User: A tyrosine lies amid the strands of a site on a Rhodopseudomonas sp. serine/threonine protein kinase. What does a nanobody need to fit around it?

Target: MLAAGQARAQAIWTDWRGSKFGTRIEYPSDLFAIQPEPDAQDGRTFAAADGAQIAAYGVFNDVVDFESAIAATTEGDAYSQVTYRRRHSGWAVVSGIRPIDGRPSVFYERYFLDPRKDVYHVVVMTYPTEAKATYDPIVRRIAGSLDSSRYTR

Starting nanobody: QVQLVESGGGLVQAGGSLRLSCAASGRTFSILLYGWFRQAPGKERESVAAIRARDGDTHYADSVKGRFTISRDNSKNTVYLQMNSLKPEDTAVYYCAAGHHAGWDWPRLYHYWGQGTQVTVSS

Computed backbone of the complex, before any changes:
């Protein structure tokens, strides 16, 4: 059994690929347990024991377009306080703080537009603010892995 | 900025029907998904049905397919859940939810929640 520091250094990173949209991420499977796939097969969730969660999914761009989805998140709401946003032509990041089950929590979302612009992919990560030291580097790596497996390579 | 108010719950005999309503008010233009969830005592909250605001596409939990119908009246900003052929295991508090994401049955993707309405199905 690994010590806590060695467990983070030896985290097992696993590739996940959605069948319907080709949404792809890497995640630390020794920390997050993959959850049952929903009937719609739009994506998947992954849950950690301390309440951290990953959701990764795809959307057809003609149903809810990429720009509208990002705009909806970045406007904030009564529960959310957006503290960081970054926008490029084919991807975006939005993050901040909101209460989840009565706990102050970080949300970190990355959006990726498929090269053909027919689908976009989203990864949404949430975790308690008291766990930021653990999850901040992990979620940056997960977010950076967001891609589309519909293309070779 | 969005408020959701459920109504239409109550006591009904097995085999009966109920129609739940969820009135949405406030800045609803950014809502991409409306959903119904339910929670029975001692159990985790589970998704029941969802409807996409832009195109009306729907999704149902396996346990309610063929019995429940979600619908939306755009002119009234109201979402409905028609529940037919009710069973005692449908007994729960039903929650309306709305969010800025297009994902289906993940509660954390929903940003706004109603206070819930009790549905009790007696045998």
């Amino acid at each position: 059994m690994l010590a806590a520091g060695q467990a983070r250094a030896q985290a097992i990173w696993t590739d996940w690929r959605g069948s319907k949209f080709g949404t792809r991420i890497e995640y630390p499977s020794d920390l997050f347990a993959i959850q049952p796939e929903p009937d719609a097969q739009d994506g998947r969730t992954f849950a950690a024991a301390d309440g951290a969660q990953i959701a990764a999914y795809g959307v057809f761009n003609d149903v809810v377009d990429f720009e509208s989805a990002i705009a909806a998140t970045t406007e904030g709401d009564a529960y959310s306080q957006v503290t960081y946003r970054r926008r490029h032509s084919g991807w975006a990041v939005v993050s901040g703080i909101r209460p989840i089950d009565g706990r102050p929590s970080v949300f970190y979302e990355r959006y990726f537009l498929d090269p053909r612009k027919d689908v976009y992919h989203v990864v949404v990560m949430t975790y308690p603010t008291e766990a930021k030291a653990t999850y901040d580097p992990i979620v940056r790596r997960i977010a950076g892995s967001l891609d589309s497996s519909r293309y070779t390579r | 900025q969005v408020q959701l108010v459920e109504s239409g719950g109550g006591l009904v005999q097995a085999g009966g029907s109920l129609r739940l309503s969820c009135a949405a008010s406030g800045r609803t233009f950014s809502i991409l998904l409306y959903g119904w969830f339910r929670q029975a005592p001692g159990k985790e909250r589970e998704s029941v049905a969802a409807i996409r605001a832009r195109d009306g596409d729907t999704h149902y939990a396996d346990s309610v397919k063929g019995r429940f119908t979600i619908s939306r009246d755009n002119s009234k900003n109201t979402v409905y859940l028609q529940m037919n052929s009710l069973k005692p295991e449908d007994t729960a508090v039903y929650y309306c939810a709305a969010g800025h994401h297009a994902g289906w049955d993940w509660p954390r993707l929903y940003h706004y929640w109603g206070q819930g309405t009790q549905v009790t199905v007696s045998s």

Advisor: That is target Y57, which, along with target E109, hydrogen-bonds to H101 in the binder's CDR3. Numbering is sequential along each chain, with no antibody scheme. All structures and binding effects here are computed, not measured, and may be mistaken.

User: How does the candidate with binder replacements H59Y/L109F/H111R/Y112L fare?

Advisor: The modelled interface deteriorates sharply. R111 forms a salt bridge with target E109, but the pose shifts, and F109 leaves target Y57 and V124, where leucine rested. The starting design remains the template, meaning the best so far.

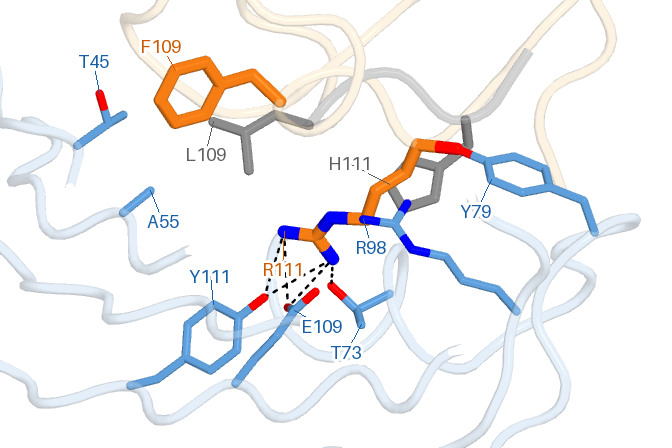
H111R and L109F, with old side chains gray, new ones orange, and target residues including T45, A55 and E109 blue. These views use one predicted model apiece and draw its polar contacts as dashes; the discussion ignores those that don't recur across predictions.

User: And L32N/R52S/R54Y/H59Q, in CDR1 and CDR2?

Advisor: It greatly underperforms in silico. Y54 settles against target V63 and V64, but S52 loses V63, and Q59 only grazes target D39 and A40. Those losses may outweigh the added packing.

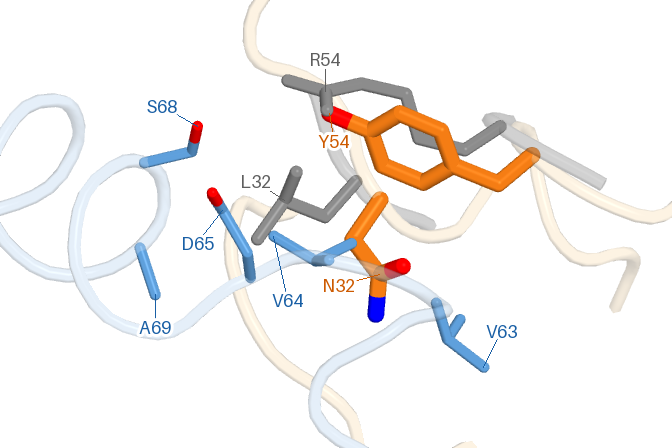
R54Y and L32N beside target V63 and V64.

User: What about R52I/H101K/R108Y/L109I?

Advisor: It is inferior by the score. K101 trades histidine's hydrogen bonds with target Y57 and E109 for a salt bridge to E109, while binder I109 disengages as the pose shifts. Charge pairing apparently cannot compensate.

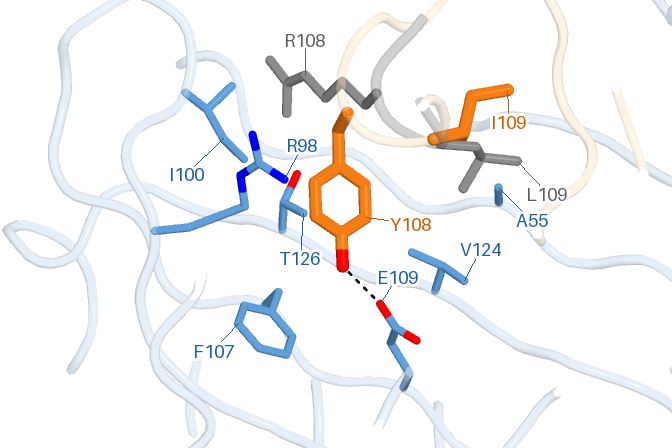
R108Y and L109I near target R98, E109 and V124.

User: F29I/W106Y/L109G/H111T?

Advisor: This is computed to be highly unfavorable. The nanobody docks differently, with Y106 at target E109 and V124, away from tryptophan's patch around P38 and R44. Binder positions 109 and 111 lose their contacts.

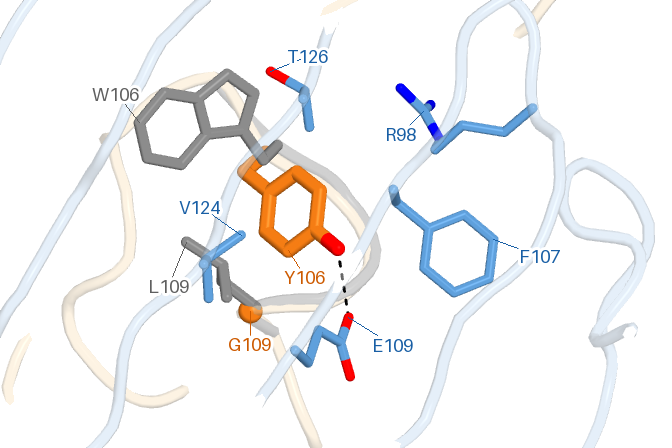
W106Y and L109G near target E109 and V124, with the old binder laid onto the new pose.

User: What does F29Y/D105I/R108E do?

Advisor: The modelled interface improves, making this the template. Where D105 only brushed target P38, I105 lies against P38, D42, G43 and Y57. Removing a negative charge near D42 may help, though no replacement is isolated. E108 keeps contact with target Q53 but gives up arginine's hydrogen bonds.

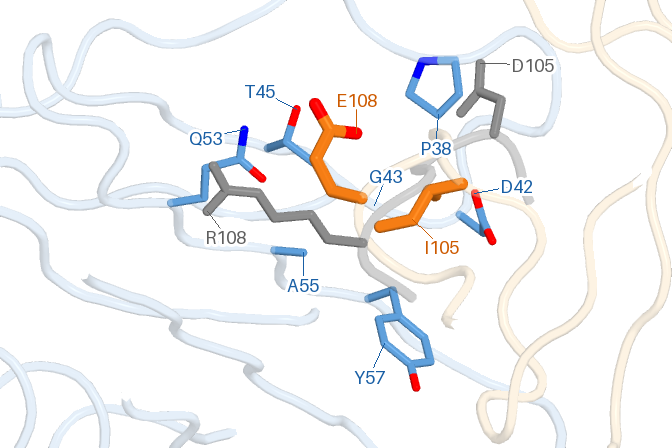
R108E and D105I with target P38, D42, Q53 and Y57.

User: And G103R/I105R/Y112F?

Advisor: It is far inferior by the score, with no reliable pose to interpret. Two arginines might crowd CDR3, and phenylalanine lacks the hydroxyl that probably links binder Y112 to the backbone of target D77 and A78.

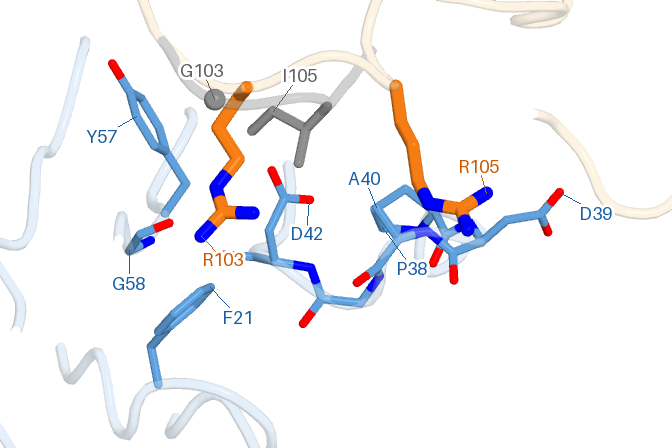
I105R and G103R laid onto the earlier pose, near target D42 and Y57.

User: How about D55Q/G103S/L109P/Y112W?

Advisor: It underperforms badly in silico, and its placement is uncertain. The replacements alter residues that met target V63, Y57 and the D77 loop, but contacts cannot identify the cause.

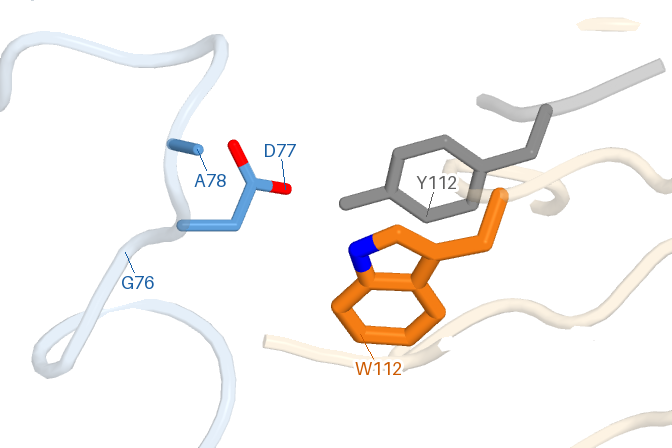
Y112W beside target G76, D77 and A78.

User: Y29F/R54E/I105N/L109A?

Advisor: The modelled interface deteriorates greatly. The pose shifts, N105 loses isoleucine's packing, and A109 hardly reaches target Y57. Alanine seems a poor stand-in for leucine's shape.

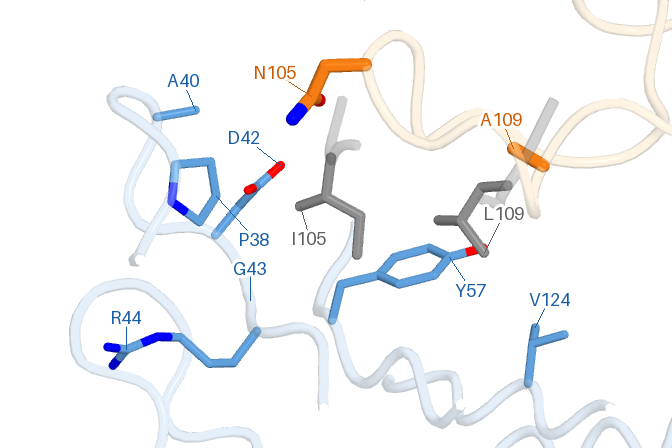
I105N and L109A near target D42, Y57 and V124.

User: What comes of Y29F/D55S/W106L/E108P?

Advisor: This candidate outperforms the template in silico and replaces it. L106 covers target P38, G43 and R44, while P108 meets target T45 and A55, where glutamate touched Q53. Compact nonpolar side chains may suit this strand surface, and proline may stiffen CDR3, but the gain belongs to the whole set.

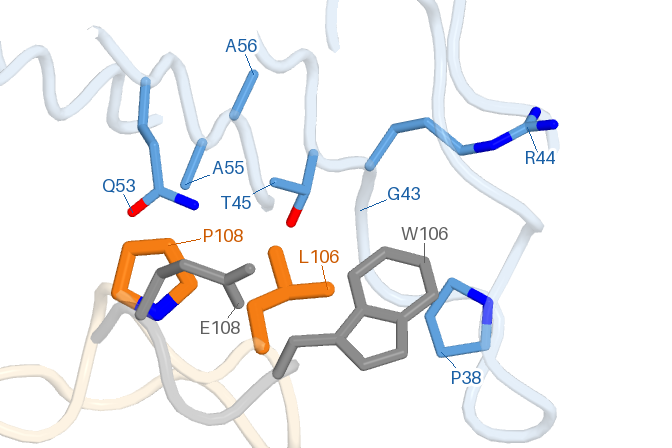
W106L and E108P with target P38, R44, T45 and A55.

User: How does S30I/R52Q/G103D/Y112W compare?

Advisor: The modelled interface deteriorates severely, and the nanobody adopts another pose. W112 rests on target A72, whereas tyrosine hydrogen-bonded to the backbone of target D77 and A78. Q52 lets go of target V63, and D103 finds no lasting partner. With the whole binder moved, these losses could be either causes or consequences.

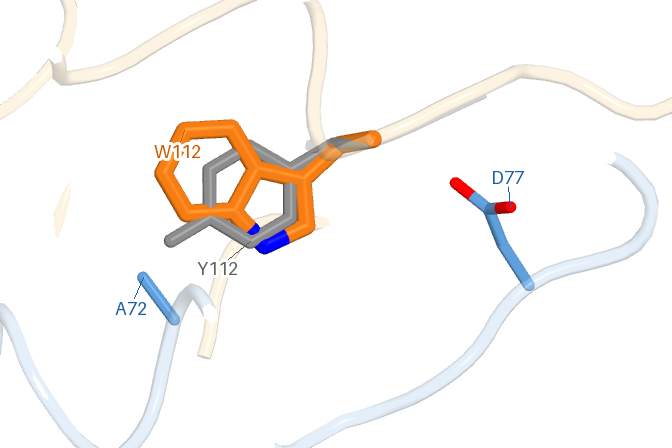
Y112W with target A72 and D77, the old binder laid onto the new pose.

User: And I105T alone?

Advisor: It is computed to be favorable and is carried forward. Threonine only skims target P38 and A40, where isoleucine packed, but binder H100 gains a hydrogen bond to the backbone of target A72, and P108 reaches target Q53. A smaller side chain of similar shape perhaps lets the rest of CDR3 seat better.

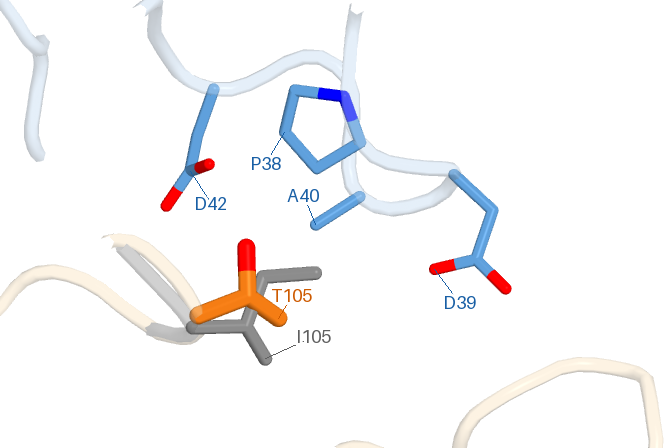
I105T beside target P38 and A40.

User: G103F?

Advisor: By the score, it is far inferior. The ring adds packing against target P38, D42, G43 and Y57, yet binder H100 loses its bond to target A72, and H101 loses target V124. Glycine's small size or backbone freedom probably lets its neighbors fit.

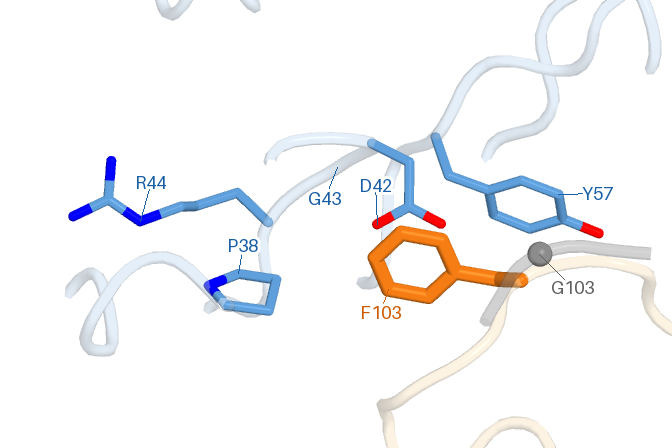
G103F among target P38, D42, G43 and Y57.

User: What about P108L?

Advisor: The modelled interface is essentially unchanged, so the template keeps proline. Leucine retains target Q53 and A55 and exchanges T45 for I54 and V124, suggesting that either nonpolar shape fits.

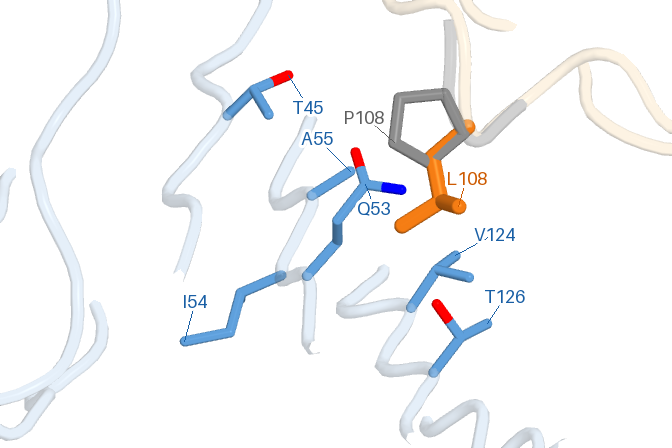
P108L near target Q53, I54, A55 and V124.

User: And D57Y/G103D/L106I/P107N?

Advisor: It is computed to be very unfavorable, and no dependable pose emerges. D103 might face repulsion from target D42, besides removing the glycine, but that is conjecture.

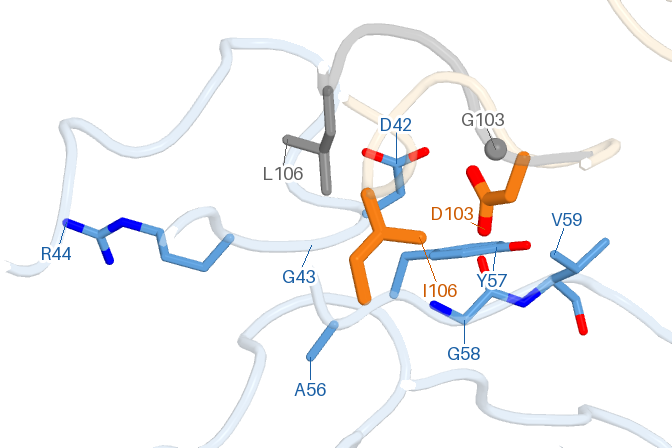
L106I and G103D laid onto the earlier pose, near target D42, R44 and Y57.

User: S30L/R54I/H101D/L106F?

Advisor: This candidate underperforms by a wide margin in silico and cannot be placed with confidence. In the template, H101 hydrogen-bonds to target Y57 and E109. An aspartate there would presumably repel that glutamate, though the other replacements could also contribute.

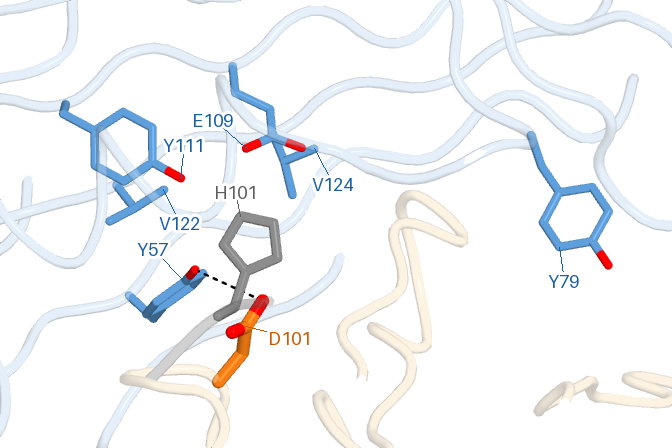
H101D near target Y57, E109 and V124.

User: What happens with L32H/L106Y/Y112V?

Advisor: It is greatly inferior by the score. Y106 covers leucine's patch and adds hydrogen bonds to target D42 and the G43 backbone. However, V112 loses tyrosine's hold on target D77 and A78, and binder Q1 and V2 also release D77. The new bonds may not repay those losses.

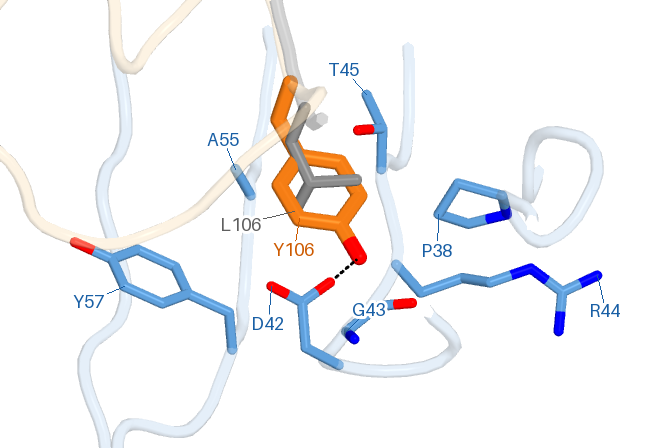
L106Y with target D42, G43, R44 and Y57.

User: And F29L/R52S/H101R/L106F?

Advisor: The modelled interface deteriorates steeply. R101 makes a salt bridge with target E109 but lacks histidine's contacts with target Y57 and V124. F106 gains target D42 and Y57 while leaving A55, and L29 drops target E75. As with lysine at binder position 101, a positive charge seems no substitute for histidine's geometry, although neither is tested alone.

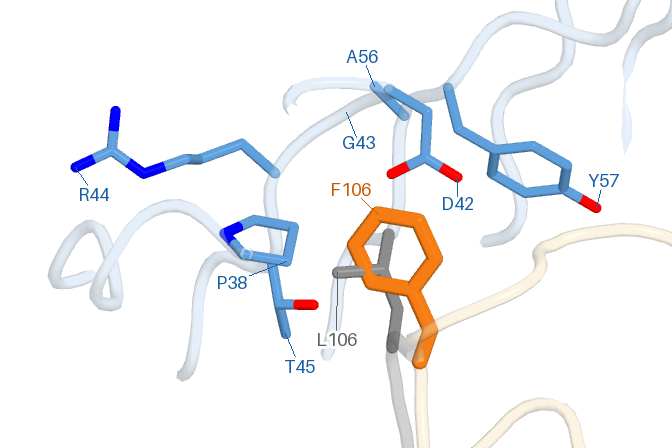
L106F among target P38, D42, R44 and Y57.

User: Which design comes out best overall?

Advisor: The template reached with I105T, which is far superior to the start by the score and has a confidently predicted interface. Relative to the start, it carries D55S/D105T/W106L/R108P.

Its sequence: QVQLVESGGGLVQAGGSLRLSCAASGRTFSILLYGWFRQAPGKERESVAAIRARSGDTHYADSVKGRFTISRDNSKNTVYLQMNSLKPEDTAVYYCAAGHHAGWTLPPLYHYWGQGTQVTVSS

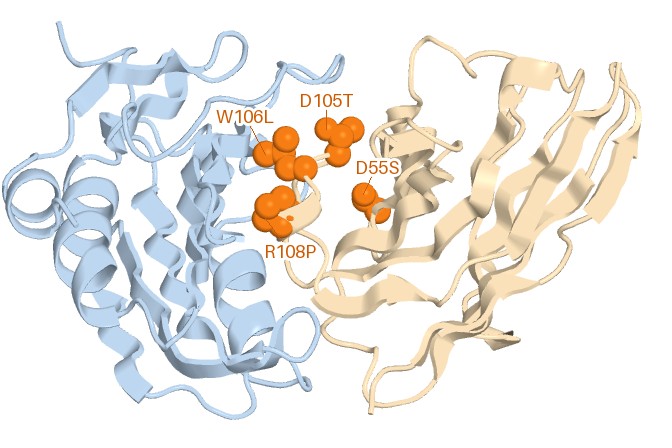
The whole final complex, with the target pale blue, the binder pale orange, and side chains that differ from the start as orange spheres.

User: So what does this target want from a binder?

Advisor: The predictions favor an interface carried mainly by CDR3. Binder H101 hydrogen-bonds to target Y57 and E109, binder L109 leans on target Y57, and binder Y112 bonds to the backbone of target D77 and A78. Every candidate replacing one of these underperforms, though always with other replacements present. At the edges, binder R52 touches target V63, and binder H59 engages target D39 and A40.

Modest side chains are favored in the middle of CDR3: glycine at 103, threonine at 105, leucine at 106 over target P38, G43 and R44, and proline or leucine at 108 against target Q53 and A55. The predictions argue against adding a side chain at 103 and, less directly, against lysine, arginine or aspartate at 101. They also discourage adding aromatic bulk just to gain contacts, since extra packing in one spot can coincide with lost hydrogen bonds elsewhere.